# Side-chain replacements in a minibinder against PyrR

## Target and binding site

The target was the bacterial bifunctional protein PyrR, a regulator of pyrimidine biosynthesis genes.

Target sequence: MAEKAVILDAQAVRRALVRIAHEIVERNKGTEDVVLVGIRTRGVHLAQRLSAMIASFEEGTVPVGSLDVTHYRDDRARSGEARREPRIQSADIPVSVTGRRVVLVDDVLYTGRTVRAAMDALIDVGRPRSIQLAVLIDRGHRELPIRPDYVGKNVPTSREETVAVRLQEVDGVDRVVIEGAGGGSSRPPGS

Starting sequence of the 63-residue minibinder: NKEEKKKELAKIFWAVHEKYRKGEGGIDFDIFIKLYKKFKRLWDNGFTEEELEKLAKEMRKYQ

In silico complex, binder last:
Amino acid sequence: MAEKAVILDAQAVRRALVRIAHEIVERNKGTEDVVLVGIRTRGVHLAQRLSAMIASFEEGTVPVGSLDVTHYRDDRARSGEARREPRIQSADIPVSVTGRRVVLVDDVLYTGRTVRAAMDALIDVGRPRSIQLAVLIDRGHRELPIRPDYVGKNVPTSREETVAVRLQEVDGVDRVVIEGAGGGSSRPPGS
Amino acid sequence: NKEEKKKELAKIFWAVHEKYRKGEGGIDFDIFIKLYKKFKRLWDNGFTEEELEKLAKEMRKYQ
């Protein structure tokens, strides 16, 4: 857990989210039929902040829902014969997603596995008109072909590094840092 | 090789997703889900060149 660098302080986090909020409204031509769906846990807090920011410059309120993708992340390990059952408990969304423009919100995009799990969960609960993705940090290293529609900051990292997003609601501070991982050989610095 | 084939499959999926996201190319939810499920099965389980070509051909219907 050695902190190597501060990427965003609290002001920078706020500025990134304000920019994303404006981009969401611009690309969707307003707020009608838009719903923000945060991926638990930190994605939900980010989605709530984005909705509040949109309310500061648009009429109306963009609804905010949440997704718990835990069961969908493990589906590859449970291959086979069991019949799929509805995953109603994985979603808490105050409006129908059917016919709406869904913006999935997460803190960090890495391999894309979380986003795919969120898409699977979302497809189970309705028929969205579109599914967009907003992330505060894109750190690269995709295992799946997932591209975000809105990005706070692109932060290329080595596989041995992690990006920690800290939010006031959970961690008592808004801050994005790179943390070093233990072990793992690395190439010499300066390359 | 296998890595190049995965990149090509990813390119096919991104084209579908982008049109769905934009509401273009006649890709509504039903078409998107059908194509997404085919992509997911090939991505997770592996695929032959024939399977890749079949999906690419199906995608061209929406261009």

The site on PyrR comprised a helix bearing Arg116, Met119, Asp120 and Ile123, a loop from Gly126 to Arg129, a strand from Ser130 to Gln132, and a loop from Glu143 to Arg147. The binder faced this surface with its first and second helices. All structures and outcomes described here were computed, and none was measured experimentally. Each trial was made on and compared with the running best, initially the starting design.

## The Pro128 loop and the Met119 helix

Trial 1 made the replacement Y20V in the binder's first helix. Tyr20 had donated a hydrogen bond to the backbone of target Pro128 and lain along Arg129, Ser130 and Ile131. In short, the prediction for Y20V was worse binding, and it was dropped. The variant could not be placed reliably on the target. Valine probably lacked the reach to cover this stretch, and its side chain could form no hydrogen bond.

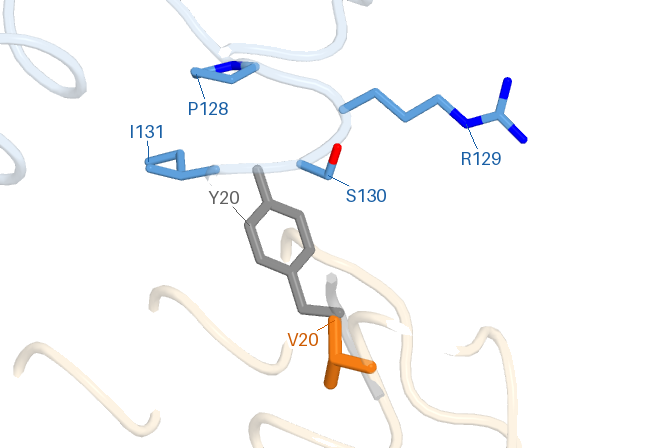
Y20V beside target Pro128, Arg129, Ser130 and Ile131, with the old side chain in gray, the new one in orange and target residues in blue. Throughout, dashed lines are the polar contacts of just the one model drawn; a bond that most other predictions lack is treated as absent in the text.

Trial 2 introduced F29R in the second helix, where Phe29 had rested against target Ile123, Arg127 and Pro128. With F29R in place, the binder was predicted to hold the target more loosely, so Phe29 stayed. No dependable binding geometry emerged. A positive charge was plausibly ill suited to a largely nonpolar patch bordered by Arg127.

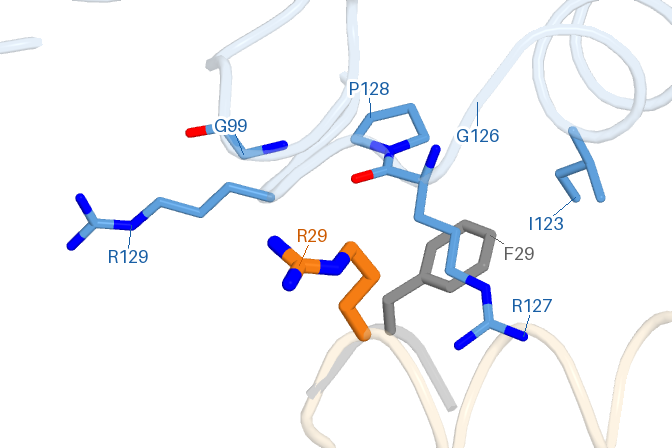
F29R with target Ile123, Arg127, Pro128 and neighboring residues.

Trial 3 examined Y36I, also in the second helix. Tyr36 had covered target Met119 and Ile123 while hydrogen bonding to Asp120. If tested, Y36I would be expected to fall behind the running best, and it was set aside. Its position on the target was uncertain, but the result suggested that hydrophobicity alone could not substitute for the ring and its hydroxyl.

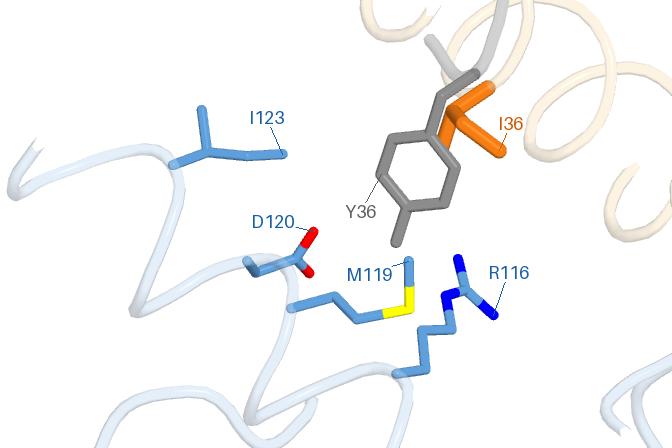
Y36I with target Arg116, Met119, Asp120 and Ile123.

Trial 4 replaced the same tyrosine, the partner of target Met119, Asp120 and Ile123, with glutamine. Carrying Y36Q, the binder was predicted to bind worse than the running best, and Tyr36 was retained. Again the complex was poorly defined. Together with Y36I, this implied that the position needed both nonpolar surface and a well-placed polar group, as tyrosine provided.

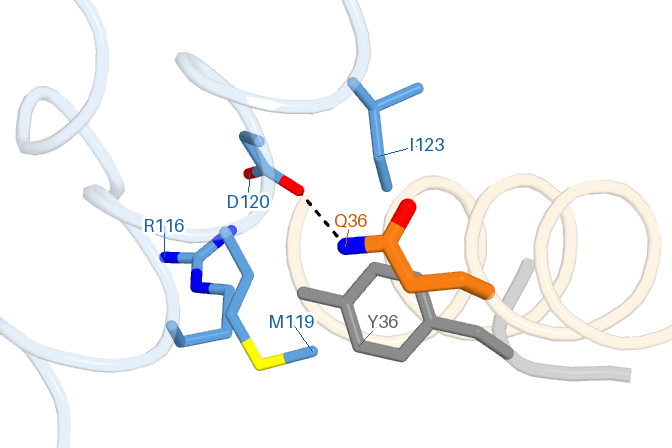
Y36Q with target Arg116, Met119, Asp120 and Ile123.

Trial 5 made F29L, exchanging the ring that contacted target Ile123, Arg127 and Pro128 for an aliphatic side chain. The variant was expected to bind less tightly than the running best and was not kept. It yielded no trustworthy arrangement on the target. Because leucine is also nonpolar, the size or flat shape of phenylalanine probably mattered.

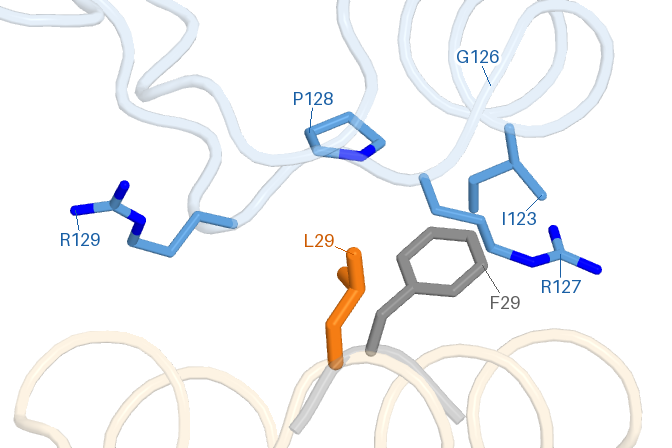
F29L with target Ile123 and the loop from Gly126 to Arg129.

## The surface around Pro145

Trial 6 introduced A10V in the first helix, where Ala10 had touched target Pro145. In the model, the variant seemed to bind about as strongly as the running best, which remained unchanged. Val10 met the same proline, while binder Tyr20 lost contact with target Ile131. The added bulk was apparently tolerated but found no new partner.

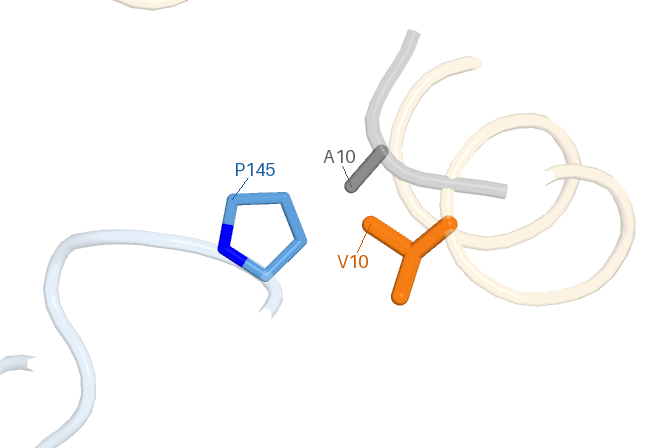
A10V with target Pro145.

Trial 7 made H17Q in the first helix, at a histidine that had only grazed target Ile131. The computed verdict on H17Q was likely no change, and His17 stayed. Gln17 brushed target Met119, Pro145 and Ile146, and binder Trp14 lost its contact with Ile146. Trading marginal contacts for other marginal contacts presumably counted for little.

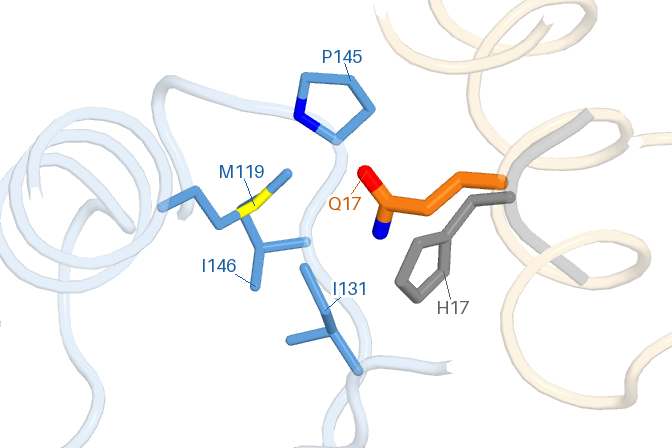
H17Q with target Met119, Ile131, Pro145 and Ile146.

Trial 8 examined W43S in the second helix. Trp43 had lain over target Leu144 and Pro145. With W43S in place, the binder was predicted to bind much as before, and the replacement was not carried forward. Ser43 made no persistent target contact. Binder Ala10 and Phe39 also lost target Pro145, and Tyr20 lost target Ile131. The contacts did not explain why these losses cost so little.

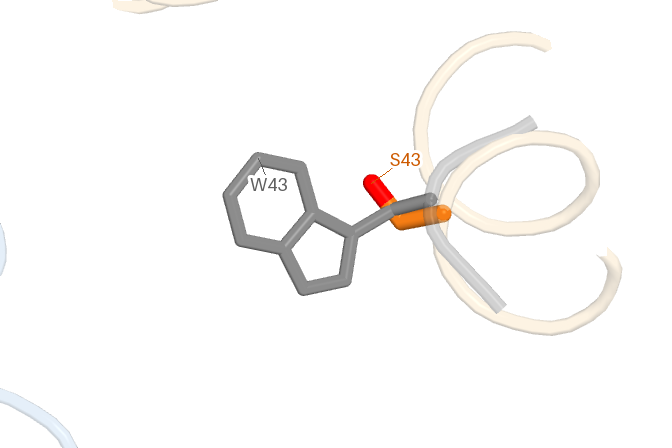
W43S, with the old binder superimposed on the new pose and no target residue near enough to be drawn.

## The Pro128 and Pro145 loops

Trial 9 combined Y20E/F29Q. Tyr20 had engaged target Pro128 through Ile131, and Phe29 had contacted target Ile123, Arg127 and Pro128. In a test, the pair would be expected to trail the running best, and it was discarded. No reliable complex was obtained. Replacing both rings with polar side chains probably removed useful packing, although their separate effects could not be resolved.

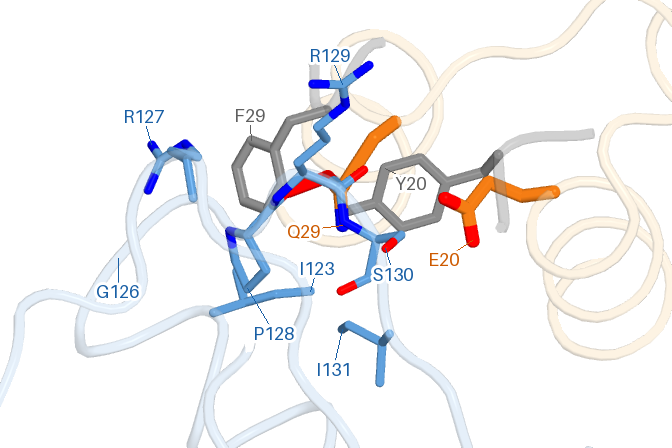
Y20E/F29Q with target Ile123 and the stretch from Gly126 to Ile131.

Trial 10 made W14L in the first helix, where Trp14 had leaned on target Pro145, Ile146 and Arg147. Carrying W14L, the binder was predicted to bind far better, and it became the running best. Leu14 retained Pro145 and Ile146. Binder His17 now reached target Met119, while Trp43 lost target Leu144. The smaller side chain may have let the helix settle more comfortably, though the contact changes alone hardly accounted for so large a gain.

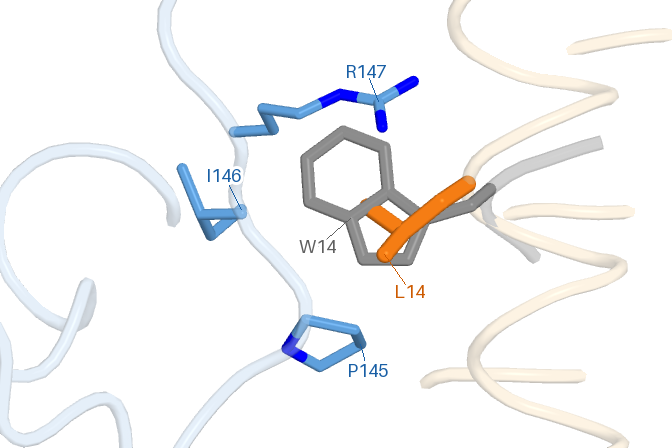
W14L with target Pro145, Ile146 and Arg147.

Trial 11 introduced H17L/Y20A. His17 had rested on target Met119, and Tyr20 had bonded to the Pro128 backbone and covered Arg129 through Ile131. The variant was expected to bind far less tightly than the running best and was rejected. Neither new side chain held a lasting target contact. Binder Phe29 shifted from target Ile123 to Ile131, Ile33 reached target Arg127, and Tyr36 gained a hydrogen bond to the target's Arg116 backbone. These adjustments apparently failed to offset the first helix's losses, for which neither replacement could be blamed alone.

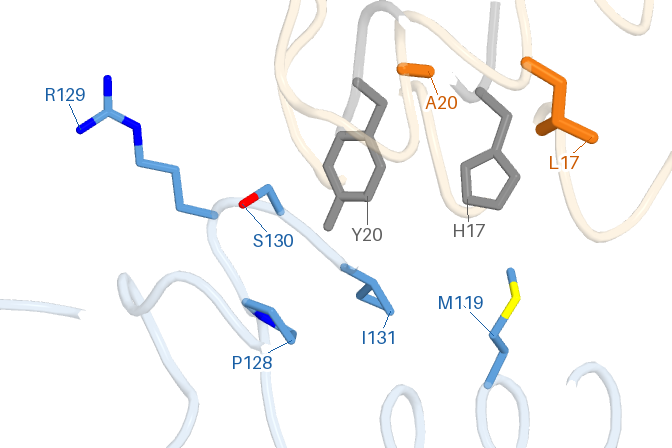
H17L/Y20A with target Met119 and the stretch from Pro128 to Ile131.

## The Arg116 region and the Ser130 strand

Trial 12 made K40F in the second helix. Lys40 had lain against target Arg116 and formed a salt bridge with Asp120. The modelled variant appeared to bind far more strongly than the running best, and K40F was carried forward with W14L. Phe40 gave up the salt bridge but spanned target Arg116, Leu144 and Pro145. Binder Phe13 gained target Pro145, Trp43 regained Leu144, and Tyr36 bonded to the Arg116 backbone, although Tyr20 lost target Ile131. A ring bridging the target's helix and loop was probably worth more than the charge pair.

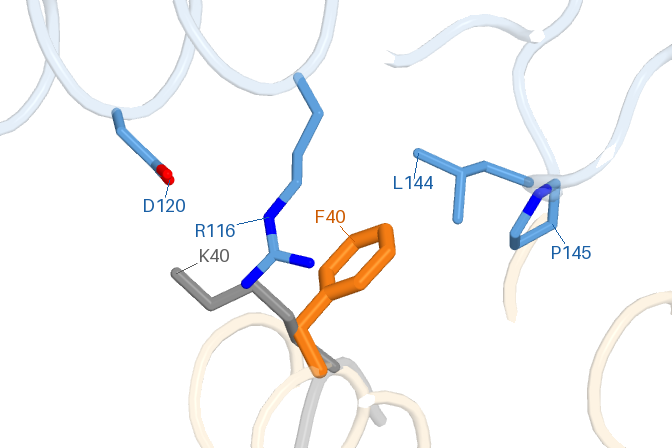
K40F with target Arg116, Asp120, Leu144 and Pro145.

Trial 13 examined Y20Q. At this stage Tyr20 bonded to the backbone of target Pro128 and contacted Arg129 and Ser130. Put briefly, Y20Q was predicted to weaken binding, and it was not adopted. Gln20 formed a hydrogen bond to the Arg129 backbone but lost the tyrosine's packing, while binder Phe29 gained target Ile131. A backbone hydrogen bond without a broad ring thus seemed insufficient.

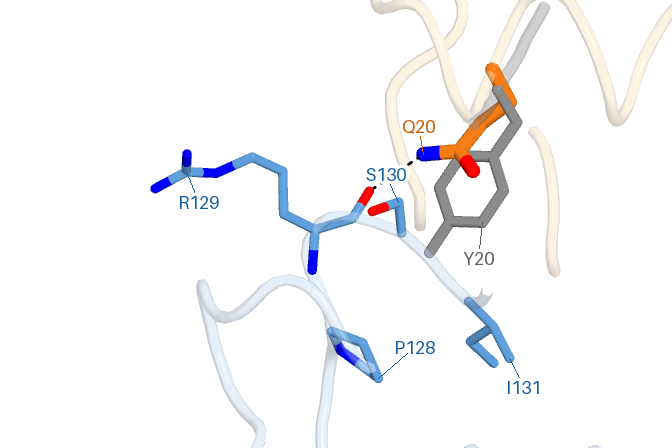
Y20Q with target Pro128, Arg129, Ser130 and Ile131.

Trial 14 made F40Q, replacing the ring that lay across target Arg116, Leu144 and Pro145. Once F40Q was introduced, the binder was predicted to hold the target far more loosely, so Phe40 stayed. Gln40 touched Arg116 and hydrogen bonded to Asp120, and binder Trp43 bonded to the backbone of target Glu143. Like lysine, glutamine engaged Asp120 but missed Leu144 and Pro145, which suggested that nonpolar coverage was this position's main contribution.

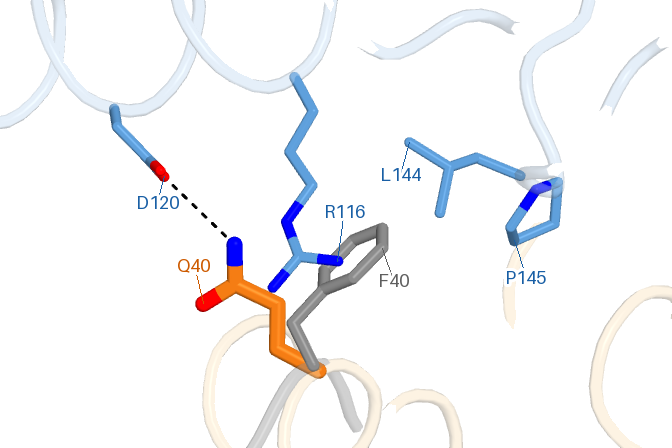
F40Q with target Arg116, Asp120, Leu144 and Pro145.

Trial 15 introduced R21V in the first helix. Arg21 had contacted target Ile131, Gln132 and Asp149, forming a salt bridge with the aspartate. If tested, R21V would be expected to come out ahead of the running best, and it was kept. Val21 sat against target Ser130 and Gln132, and binder Tyr20 recovered target Ile131. A compact side chain may have fitted the strand better than a flexible arginine, whose salt bridge had to compete with water.

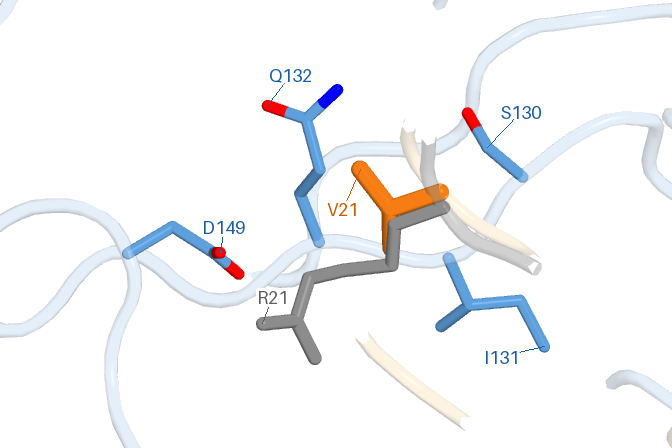
R21V with target Ser130, Ile131, Gln132 and Asp149.

Trial 16 combined Y20W/I33A. Tyr20 had bonded to the backbone of target Pro128 and covered Arg129 through Ile131, while Ile33, in the second helix, had contacted target Ile123. Carrying both replacements, the binder was predicted to bind better, and it became the running best. Trp20 extended over target Pro128 through Ile131 and hydrogen bonded to the Arg129 backbone. Ala33 only skimmed Ile123, and binder Trp43 gained target Pro145. The broader ring offered a plausible explanation, but neither replacement was examined alone.

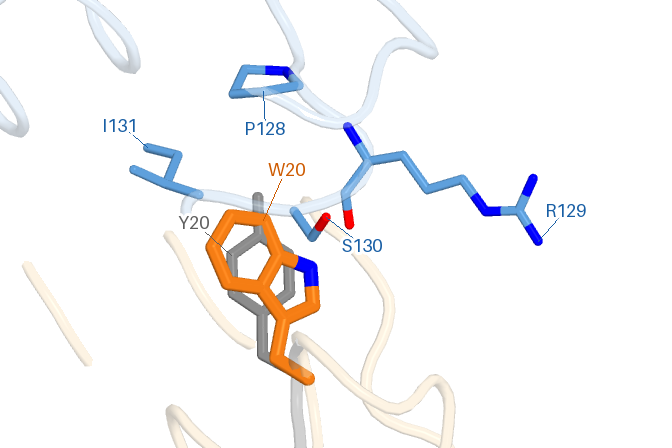
Y20W with target Pro128, Arg129, Ser130 and Ile131.

## The complete interface

The best design overall carried W14L/Y20W/R21V/I33A/K40F. It was predicted to bind far better than the starting design, and its interface was modelled with confidence.

Final sequence: NKEEKKKELAKIFLAVHEKWVKGEGGIDFDIFAKLYKKFFRLWDNGFTEEELEKLAKEMRKYQ

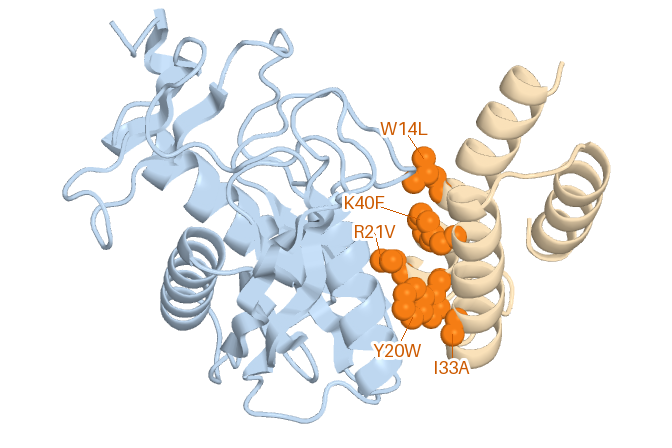
The whole final complex, with the target in pale blue, the binder in pale orange and side chains that differ from the start as orange spheres.

The predictions favored aromatic side chains at binder positions 20, 29, 36 and 40. Position 20 called for a large ring able to donate a hydrogen bond to the target's loop backbone, either tyrosine or, alongside I33A, tryptophan. Phenylalanine suited position 29, against target Ile123, Arg127 and Pro128, and position 40, between target Arg116 and the Leu144 and Pro145 patch. Tyrosine suited position 36, where it covered target Met119 and Ile123 while bonding to Asp120.

Smaller nonpolar residues were preferred at binder positions 14 and 21, namely leucine against the Pro145 loop and valine against the strand. Positions 10, 17 and 43 tolerated the single replacements tried. Salt bridges from binder Glu18, Asp30 and Asp44 to target Arg147, Arg127 and Arg116, respectively, were present but never probed. The predictions argued against removing the rings at positions 20, 29, 36 and 40, against tryptophan at position 14, and against choosing a salt bridge over close nonpolar contact at positions 21 and 40.